The starting design was an 88-residue minibinder that sat edge to edge with a β-sheet in its target, the transcription elongation factor Spt5 from Thermocladium. Every structure and binding effect described here was computed, not measured.

Starting design: EIFLYLRLPGFNKPIVFILLPYKEEGDDTYYRLRLPDKNGKIVTFKLKVTPSGNLSLFREDNDELIEVAVSANGDFEEVRAKIEELLQ

Target, possibly a single domain of Spt5: MSETEECHFVAIRTVTGQEYNVAMIIKSRIEAMKGPSQSPNFKVPSVVVMPDMPGIVLIETELPYLATSLSQGIKHVRGVVKGKISLSELTKSFEKEVEVNVGDVVEIISGPFKGFKARVIDVNRKNGAARLEIMDASSLVPITISLQHIRRTNQ

The predicted pose of the binder on its target:
């Protein structure tokens, strides 16, 4: 039951900003693996580019060697990440601390305030940012930080 | 090939899916897409494309295909919208 419901991805590292170009080359290579009069290659159902993963192209396959073979010789490819990533793992790794509300206590996870706890005083979801009051530094003015650089403290 | 920009629950920006043939049956080509809904449950979609370009979108439930959208004019926007609706 459970093994047939999982799909797996292999990550190809690229130059940031070249993800779509690399994905298109890989797509063309997959299409060329079988001639027009033969059955299509059914081993790669999708190629995925996520804007939140710069420098990564995902190939849906159960066969990791295909990612290496398909990416060989492509100018902007920097390598293939060893191993497979399940769909469940992908969704968990992209669980960002973006679901925050005014009044929440968050931890800052990057930048010069890394490690500090702060109270959310405003959230701008359109711009992906929150205005924070640093809890242990009453002399600091509120700061604005990307939602990608904070996480909830009570998850 | 089929390009879909999908807004998935829990992601900040649309994700680009380049779908490739998954199965052929007669003259029809099938594509497969597996996506998490807002609760994290994996939903499987299959898209059938005829030689004339007609689209049939199915949701797979307990090994049964349930037709959830049809586009006789090949309008992928209707397919995209239905997928996003069903993931809510």

The binder's second strand and the loop after it formed the seam, with backbone hydrogen bonds from Val16, Ile18 and Leu20 to Spt5's Val49, Val47 and Pro45, respectively. On one side, the binder's Glu1 and Phe3 met the target helix carrying Lys27. Elsewhere, its Phe11 lay against Spt5's Met50 and Phe94, its Arg32 formed a salt bridge with Spt5's Glu60, and its Arg34 hydrogen-bonded to the target backbone at Glu5 and Glu6.

The first round mutated the binder with Asn12Lys and Glu24Val. The loop residue Asn12 had grazed Spt5's Asp52 and Gln148, while Glu24, on the third strand, had rested on its Pro40 and Phe42. Predicted affinity rose, and this pair became the baseline. Lys12 and its neighbor Lys13 gained backbone hydrogen bonds to the target's Asp52, and Val24 kept the Phe42 contact, although two contacts with Spt5's Leu87 and Thr91 were lost. Adding positive charge near an aspartate and removing an acid beside an aromatic ring could each have helped.

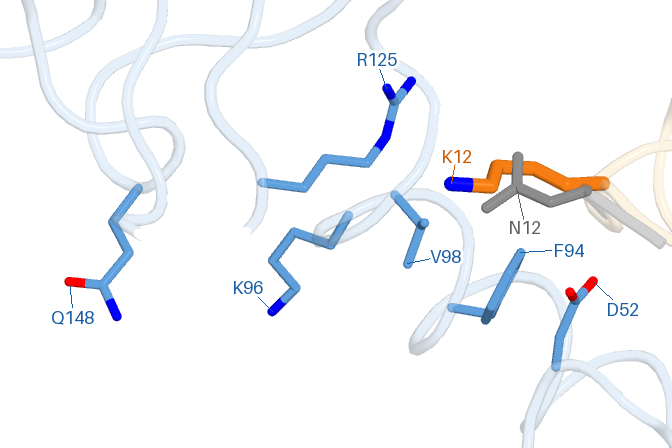
Asn12Lys near Spt5's Asp52 and Gln148, with the old side chain in gray, the new one in orange and target residues in blue. Each close-up shows one of several predicted models, with close polar atoms joined by dashes; only those that persist from model to model count as bonds in the text.

Next came Leu8Gly and Leu20Phe. Leu8 had only brushed the target's Leu87, whereas Leu20, at the end of the seam, had touched its Ile30, Glu31 and Val44. The pair was predicted to weaken binding and was dropped. Phe20 reached more of Spt5, including Lys27, Ser46 and Val47, but Gly8 had no stable contact and the new hydrogen bonds to Asp52 disappeared. The glycine may have loosened its loop, or the larger ring may have nudged the seam.

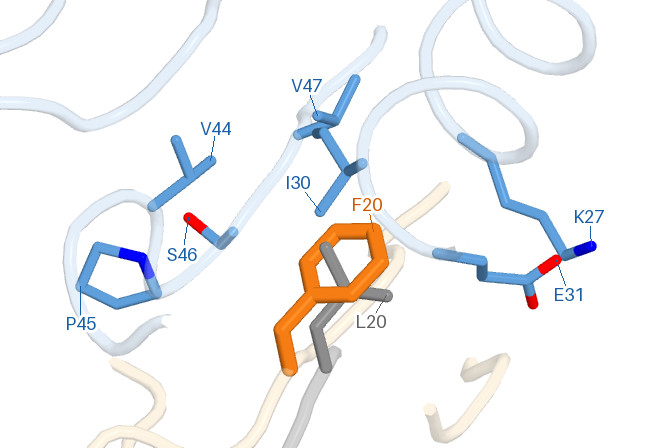
Leu20Phe among Spt5's Lys27, Ile30, Val44 and Pro45.

Round three tried Lys13Arg and Ile15Val, where Lys13 had lain against Spt5's Pro51 and Asp52, and Ile15 against its Met50. Predicted affinity was essentially unchanged, so the baseline stayed. Arg13 added a salt bridge to Asp52 and a hydrogen bond to the Pro51 backbone, and Val15 still reached Met50. Exposed polar contacts compete with water, which may be why they brought no net gain.

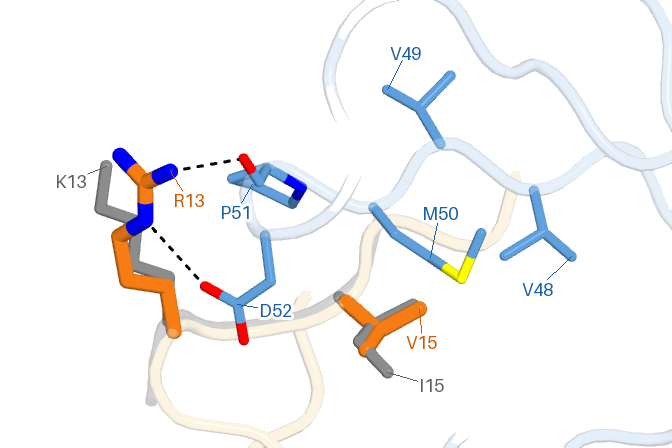
Lys13Arg and Ile15Val beside Spt5's Met50, Pro51 and Asp52.

Pro9Arg and Ile15Arg followed, replacing a loop proline that skimmed the target's Thr91 and the isoleucine on its Met50. This was computed to be strongly unfavorable and was discarded. The complex could not be modelled reliably, leaving no new contacts to interpret. Plausibly, a charge suited the nonpolar Met50 surface poorly, or the loop needed the proline's rigidity.

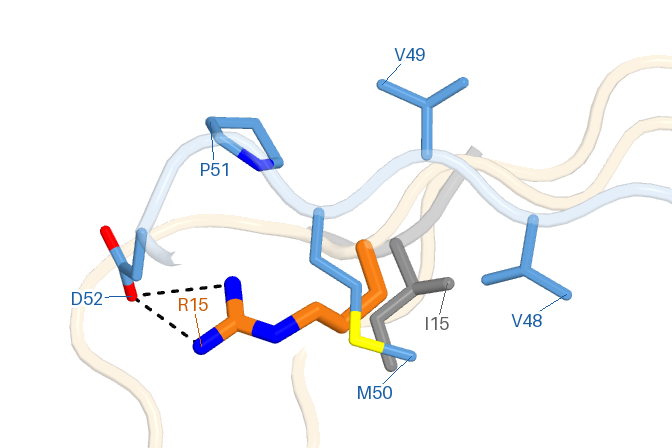
Ile15Arg near Spt5's Val48, Met50 and Pro51.

Round five brought Pro21Lys and Tyr22Lys, just past the seam. Pro21 had rested on Spt5's Phe42, which Tyr22 touched only lightly. Predicted affinity fell sharply, and neither lysine was kept. The binder shifted on the target: Lys21 contacted Phe42 and formed a backbone hydrogen bond with Pro45, Lys22 had no lasting partner, and Leu20 exchanged the target's Val44 for Lys27. Two flexible, charged residues may have unsettled this stretch of the binder.

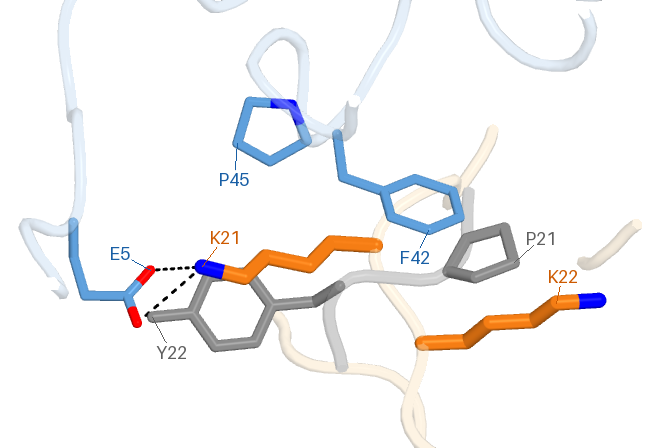
Pro21Lys and Tyr22Lys near Spt5's Phe42 and Pro45.

The sixth round combined Lys23Asp with Pro36Val. Lys23 had been at the fringe of the target's Phe42, and Pro36, in the binder's fourth strand, had leaned on its Leu87. These mutations were predicted to strengthen binding and joined the baseline. Val36 kept the Leu87 contact, Asp23 came just within reach of Spt5's Lys43, and the binder's Tyr22 gained a backbone hydrogen bond to that lysine. Valine generally suits a strand better than proline, and an acid suits a nearby lysine, so either could have been responsible.

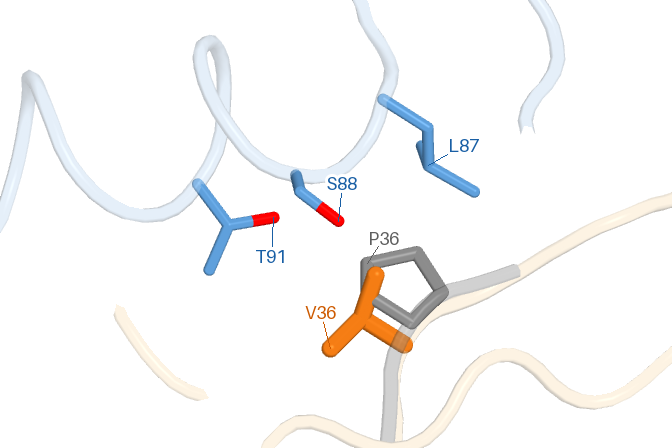
Pro36Val facing Spt5's Leu87, Ser88 and Thr91.

Then came Glu1Ser and Val16Phe. Glu1 had touched Spt5's Lys27 but also sat near its like-charged Glu31, and Val16 had engaged its Val49 through the backbone alone. The result was computed to be favorable, and both were carried forward. Ser1 hydrogen-bonded to Glu31, while Phe16 preserved the strand pairing and added side-chain contact with the target's Tyr20 and Val49. Relieved repulsion and better hydrophobic coverage probably outweighed a few contacts lost by the binder's Lys12 and Leu20, though the two effects were not separated.

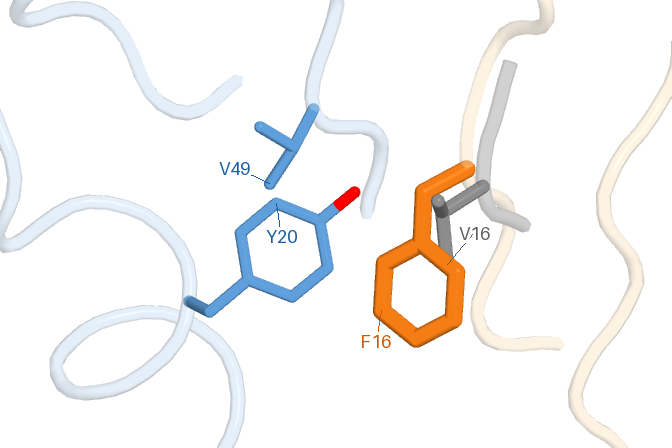
Val16Phe next to Spt5's Tyr20 and Val49.

Round eight tested Phe16Leu and Val24Arg. Phe16 had covered the target's Tyr20 and Val49, and Val24 by then had no regular target contact. Predicted affinity held about level, leaving the baseline in place. Leu16 made the same contacts and Arg24 stayed clear of Spt5, suggesting that position 16 did not need an aromatic ring.

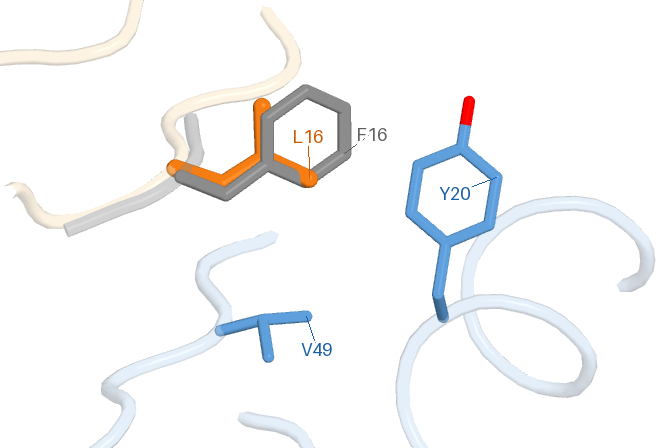
Phe16Leu beside Spt5's Tyr20 and Val49.

In round nine the mutations were Leu19Phe and Ile42Arg. Leu19 had glanced off Spt5's Pro45 and Ser46, while Ile42, on the binder's fifth strand, had nestled against its Glu6 and Leu87. Predicted affinity fell, and the pair was set aside. Phe19 settled on Ser46, and Arg42 traded both of the isoleucine's contacts for a hydrogen bond to the target's Glu5 backbone. Uncovering Leu87 was a plausible cost, although the phenylalanine could also have contributed.

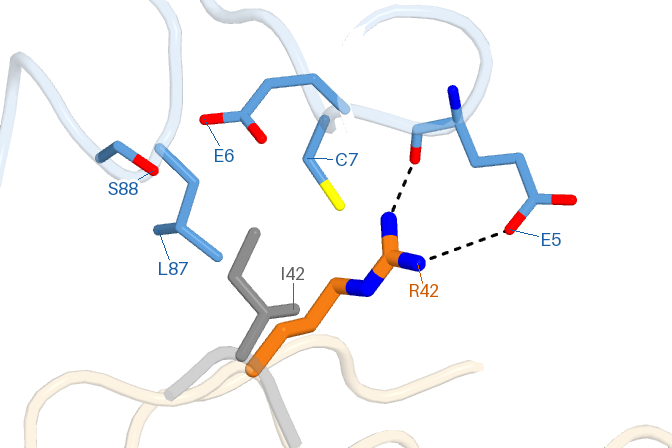
Ile42Arg near Spt5's Glu5, Glu6 and Leu87.

Asp23Gly and Val70Ser, in round ten, changed two binder residues that had no consistent hold on the target. The computed effect was neutral, and neither was adopted. Gly23 just grazed Spt5's Phe42 and Ser70 remained off the interface, so the aspartate appeared dispensable by this stage.

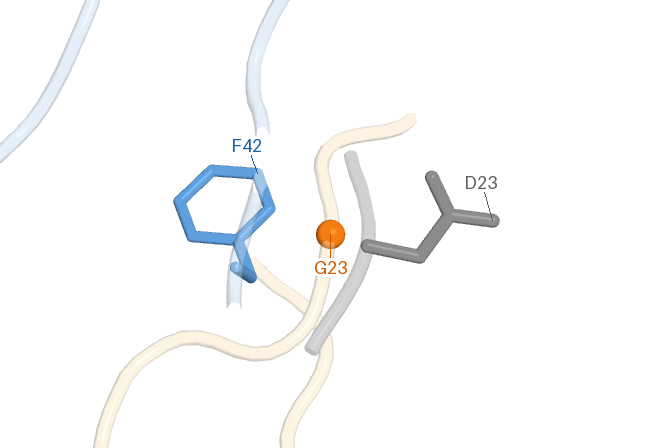
Asp23Gly near Spt5's Phe42.

Round eleven paired Gly10Glu with Pro21Trp. Gly10 had lain at the edge of the target's Glu95 and Lys96, and Pro21 no longer touched Spt5 steadily. They were predicted to weaken binding greatly and were rejected. Yet Glu10 reached the target's Thr91, and Trp21 spread over its Pro40 and Phe42, so the contacts did not explain the drop. Glycine and proline often set the shape of loops, and losing either may have strained the binder.

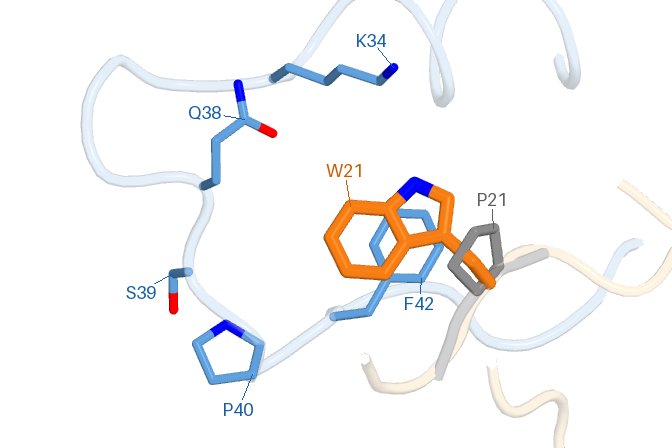
Pro21Trp near Spt5's Pro40 and Phe42.

The twelfth round introduced Pro14Ala and Leu20Glu. Pro14 had made marginal contact with Spt5's Pro51, and Leu20 had sat against its Ile30. This was computed to be unfavorable, so the baseline stood. Ala14 remained peripheral, while Glu20 kept the backbone bond to Pro45 but placed a negative charge against Ile30 and close to Glu31. That mismatch was a likely cause, though loss of the proline could not be ruled out.

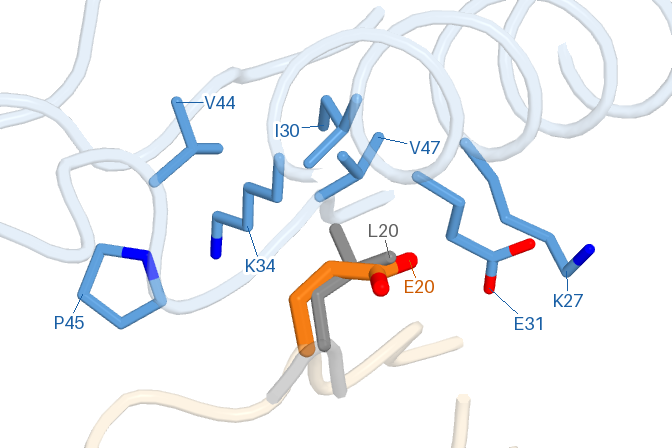
Leu20Glu beside Spt5's Ile30, Glu31 and Pro45.

Phe3Trp arrived with a repeat of Ile15Val in round thirteen. Phe3 had rested on the target helix at Met24 and Lys27, and Ile15 on the target's Met50. Predicted affinity hardly moved, and the baseline was retained. Trp3 held only Met24 and Ser1 lost its bond to Spt5's Glu31, but the binder's Phe16 and Ile18 also reached Met24, perhaps compensating. Val15 again preserved the Met50 contact.

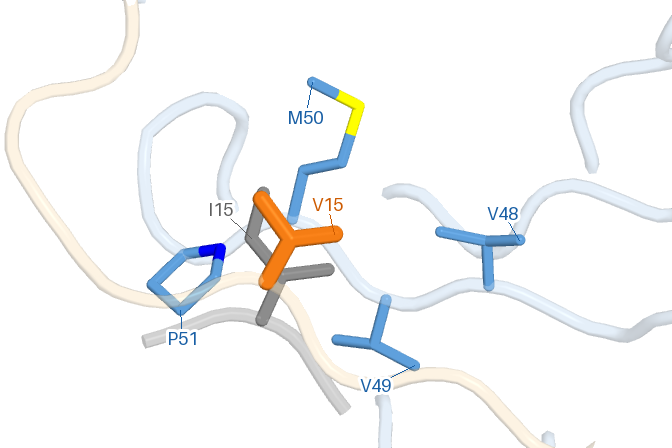
Ile15Val near Spt5's Val48, Met50 and Pro51.

Round fourteen combined Phe16Met, at the position covering Spt5's Tyr20 and Val49, with Val70Ser, away from the interface. No real change in binding was predicted, and the pair was not kept. Met16 reproduced the phenylalanine's contacts and Ser70 made none. As with leucine, a fairly large nonpolar side chain seemed sufficient at position 16.

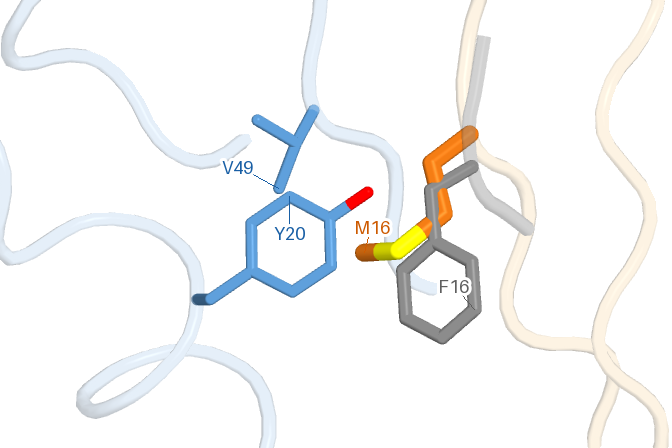
Phe16Met next to Spt5's Tyr20 and Val49.

Phe3Glu and Tyr22Ile were tried next. Phe3 had contacted the target's Met24 and Lys27, and Tyr22 its Pro45. The outcome was computed to be about even, so the baseline continued. Glu3 still touched Met24 and Ile22 still touched Pro45. Since both tryptophan and glutamate were tolerated at position 3, that contact probably contributed little.

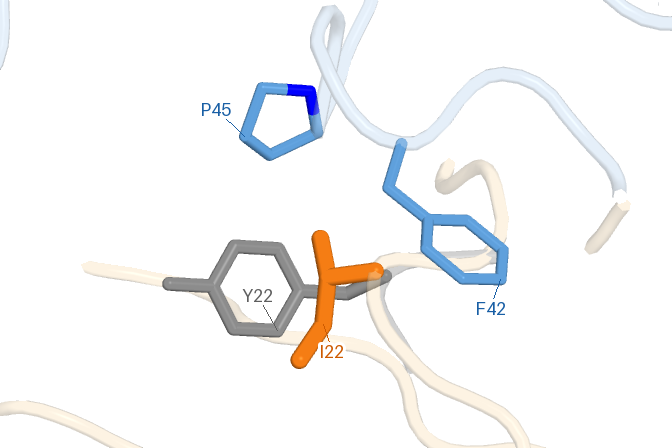
Tyr22Ile near Spt5's Phe42 and Pro45.

Round sixteen made Phe11Trp and Val36Ala. Phe11 had sat among Spt5's Met50, Thr91 and Phe94, and Val36 against its Leu87 and Thr91. Predicted affinity stayed much the same, and neither mutation was taken up. Trp11 kept Met50 and Phe94 while exchanging Thr91 for Asp52, and Ala36 retained only Thr91. Both sites seemed to allow some variation in size, unless a gain at one masked a loss at the other.

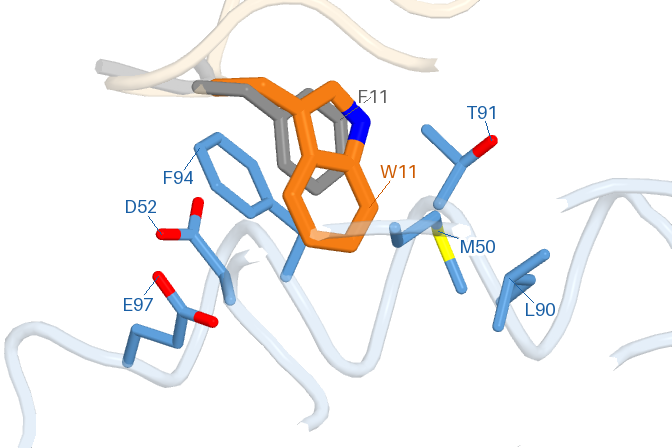
Phe11Trp among Spt5's Met50, Asp52, Thr91 and Phe94.

The best design overall was therefore the one from round seven, carrying Glu1Ser, Asn12Lys, Val16Phe, Lys23Asp, Glu24Val and Pro36Val. It was predicted to bind far more strongly than the start, with a confidently modelled interface.

Its sequence: SIFLYLRLPGFKKPIFFILLPYDVEGDDTYYRLRLVDKNGKIVTFKLKVTPSGNLSLFREDNDELIEVAVSANGDFEEVRAKIEELLQ

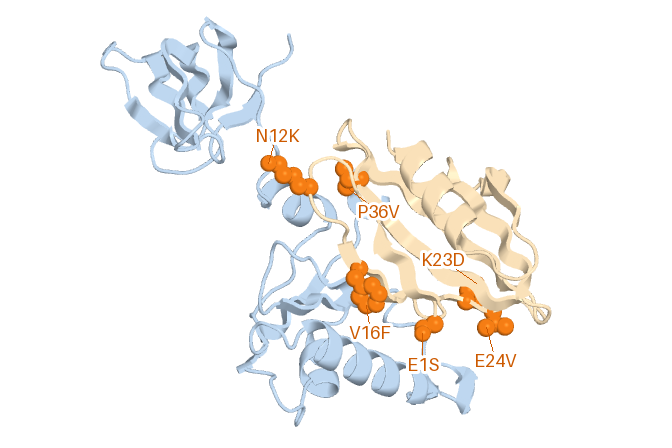
The whole final complex, with Spt5 in pale blue, the binder in pale orange and the side chains that differ from the start as orange spheres.

For this target, the predictions favored a binder that paired with Spt5's Pro45, Val47 and Val49 through the backbone of positions 20, 18 and 16, with nonpolar side chains along that seam. That meant Ile or Val at 15 against the target's Met50, Phe, Leu or Met at 16 against its Tyr20, and Leu at 20 against its Ile30. The wider hydrophobic contact came from an aromatic residue at binder position 11, by Spt5's Met50 and Phe94, and from Val36 and Ile42 over its Leu87. The binder's Phe17, Ile18, Arg32 and Arg34 were also part of the interface, but were never varied.

At the rim, the favored designs had a neutral, polar residue at position 1 near Spt5's Glu31 and a basic loop near its Asp52. The predictions argued against acids beside Glu31, charges at binder positions 15, 20 and 42, and replacement of the binder's Pro21. Extra contacts alone did not ensure higher predicted affinity, as Phe20 and Trp21 showed. Because every round changed two residues, these preferences remain inferences about the individual positions.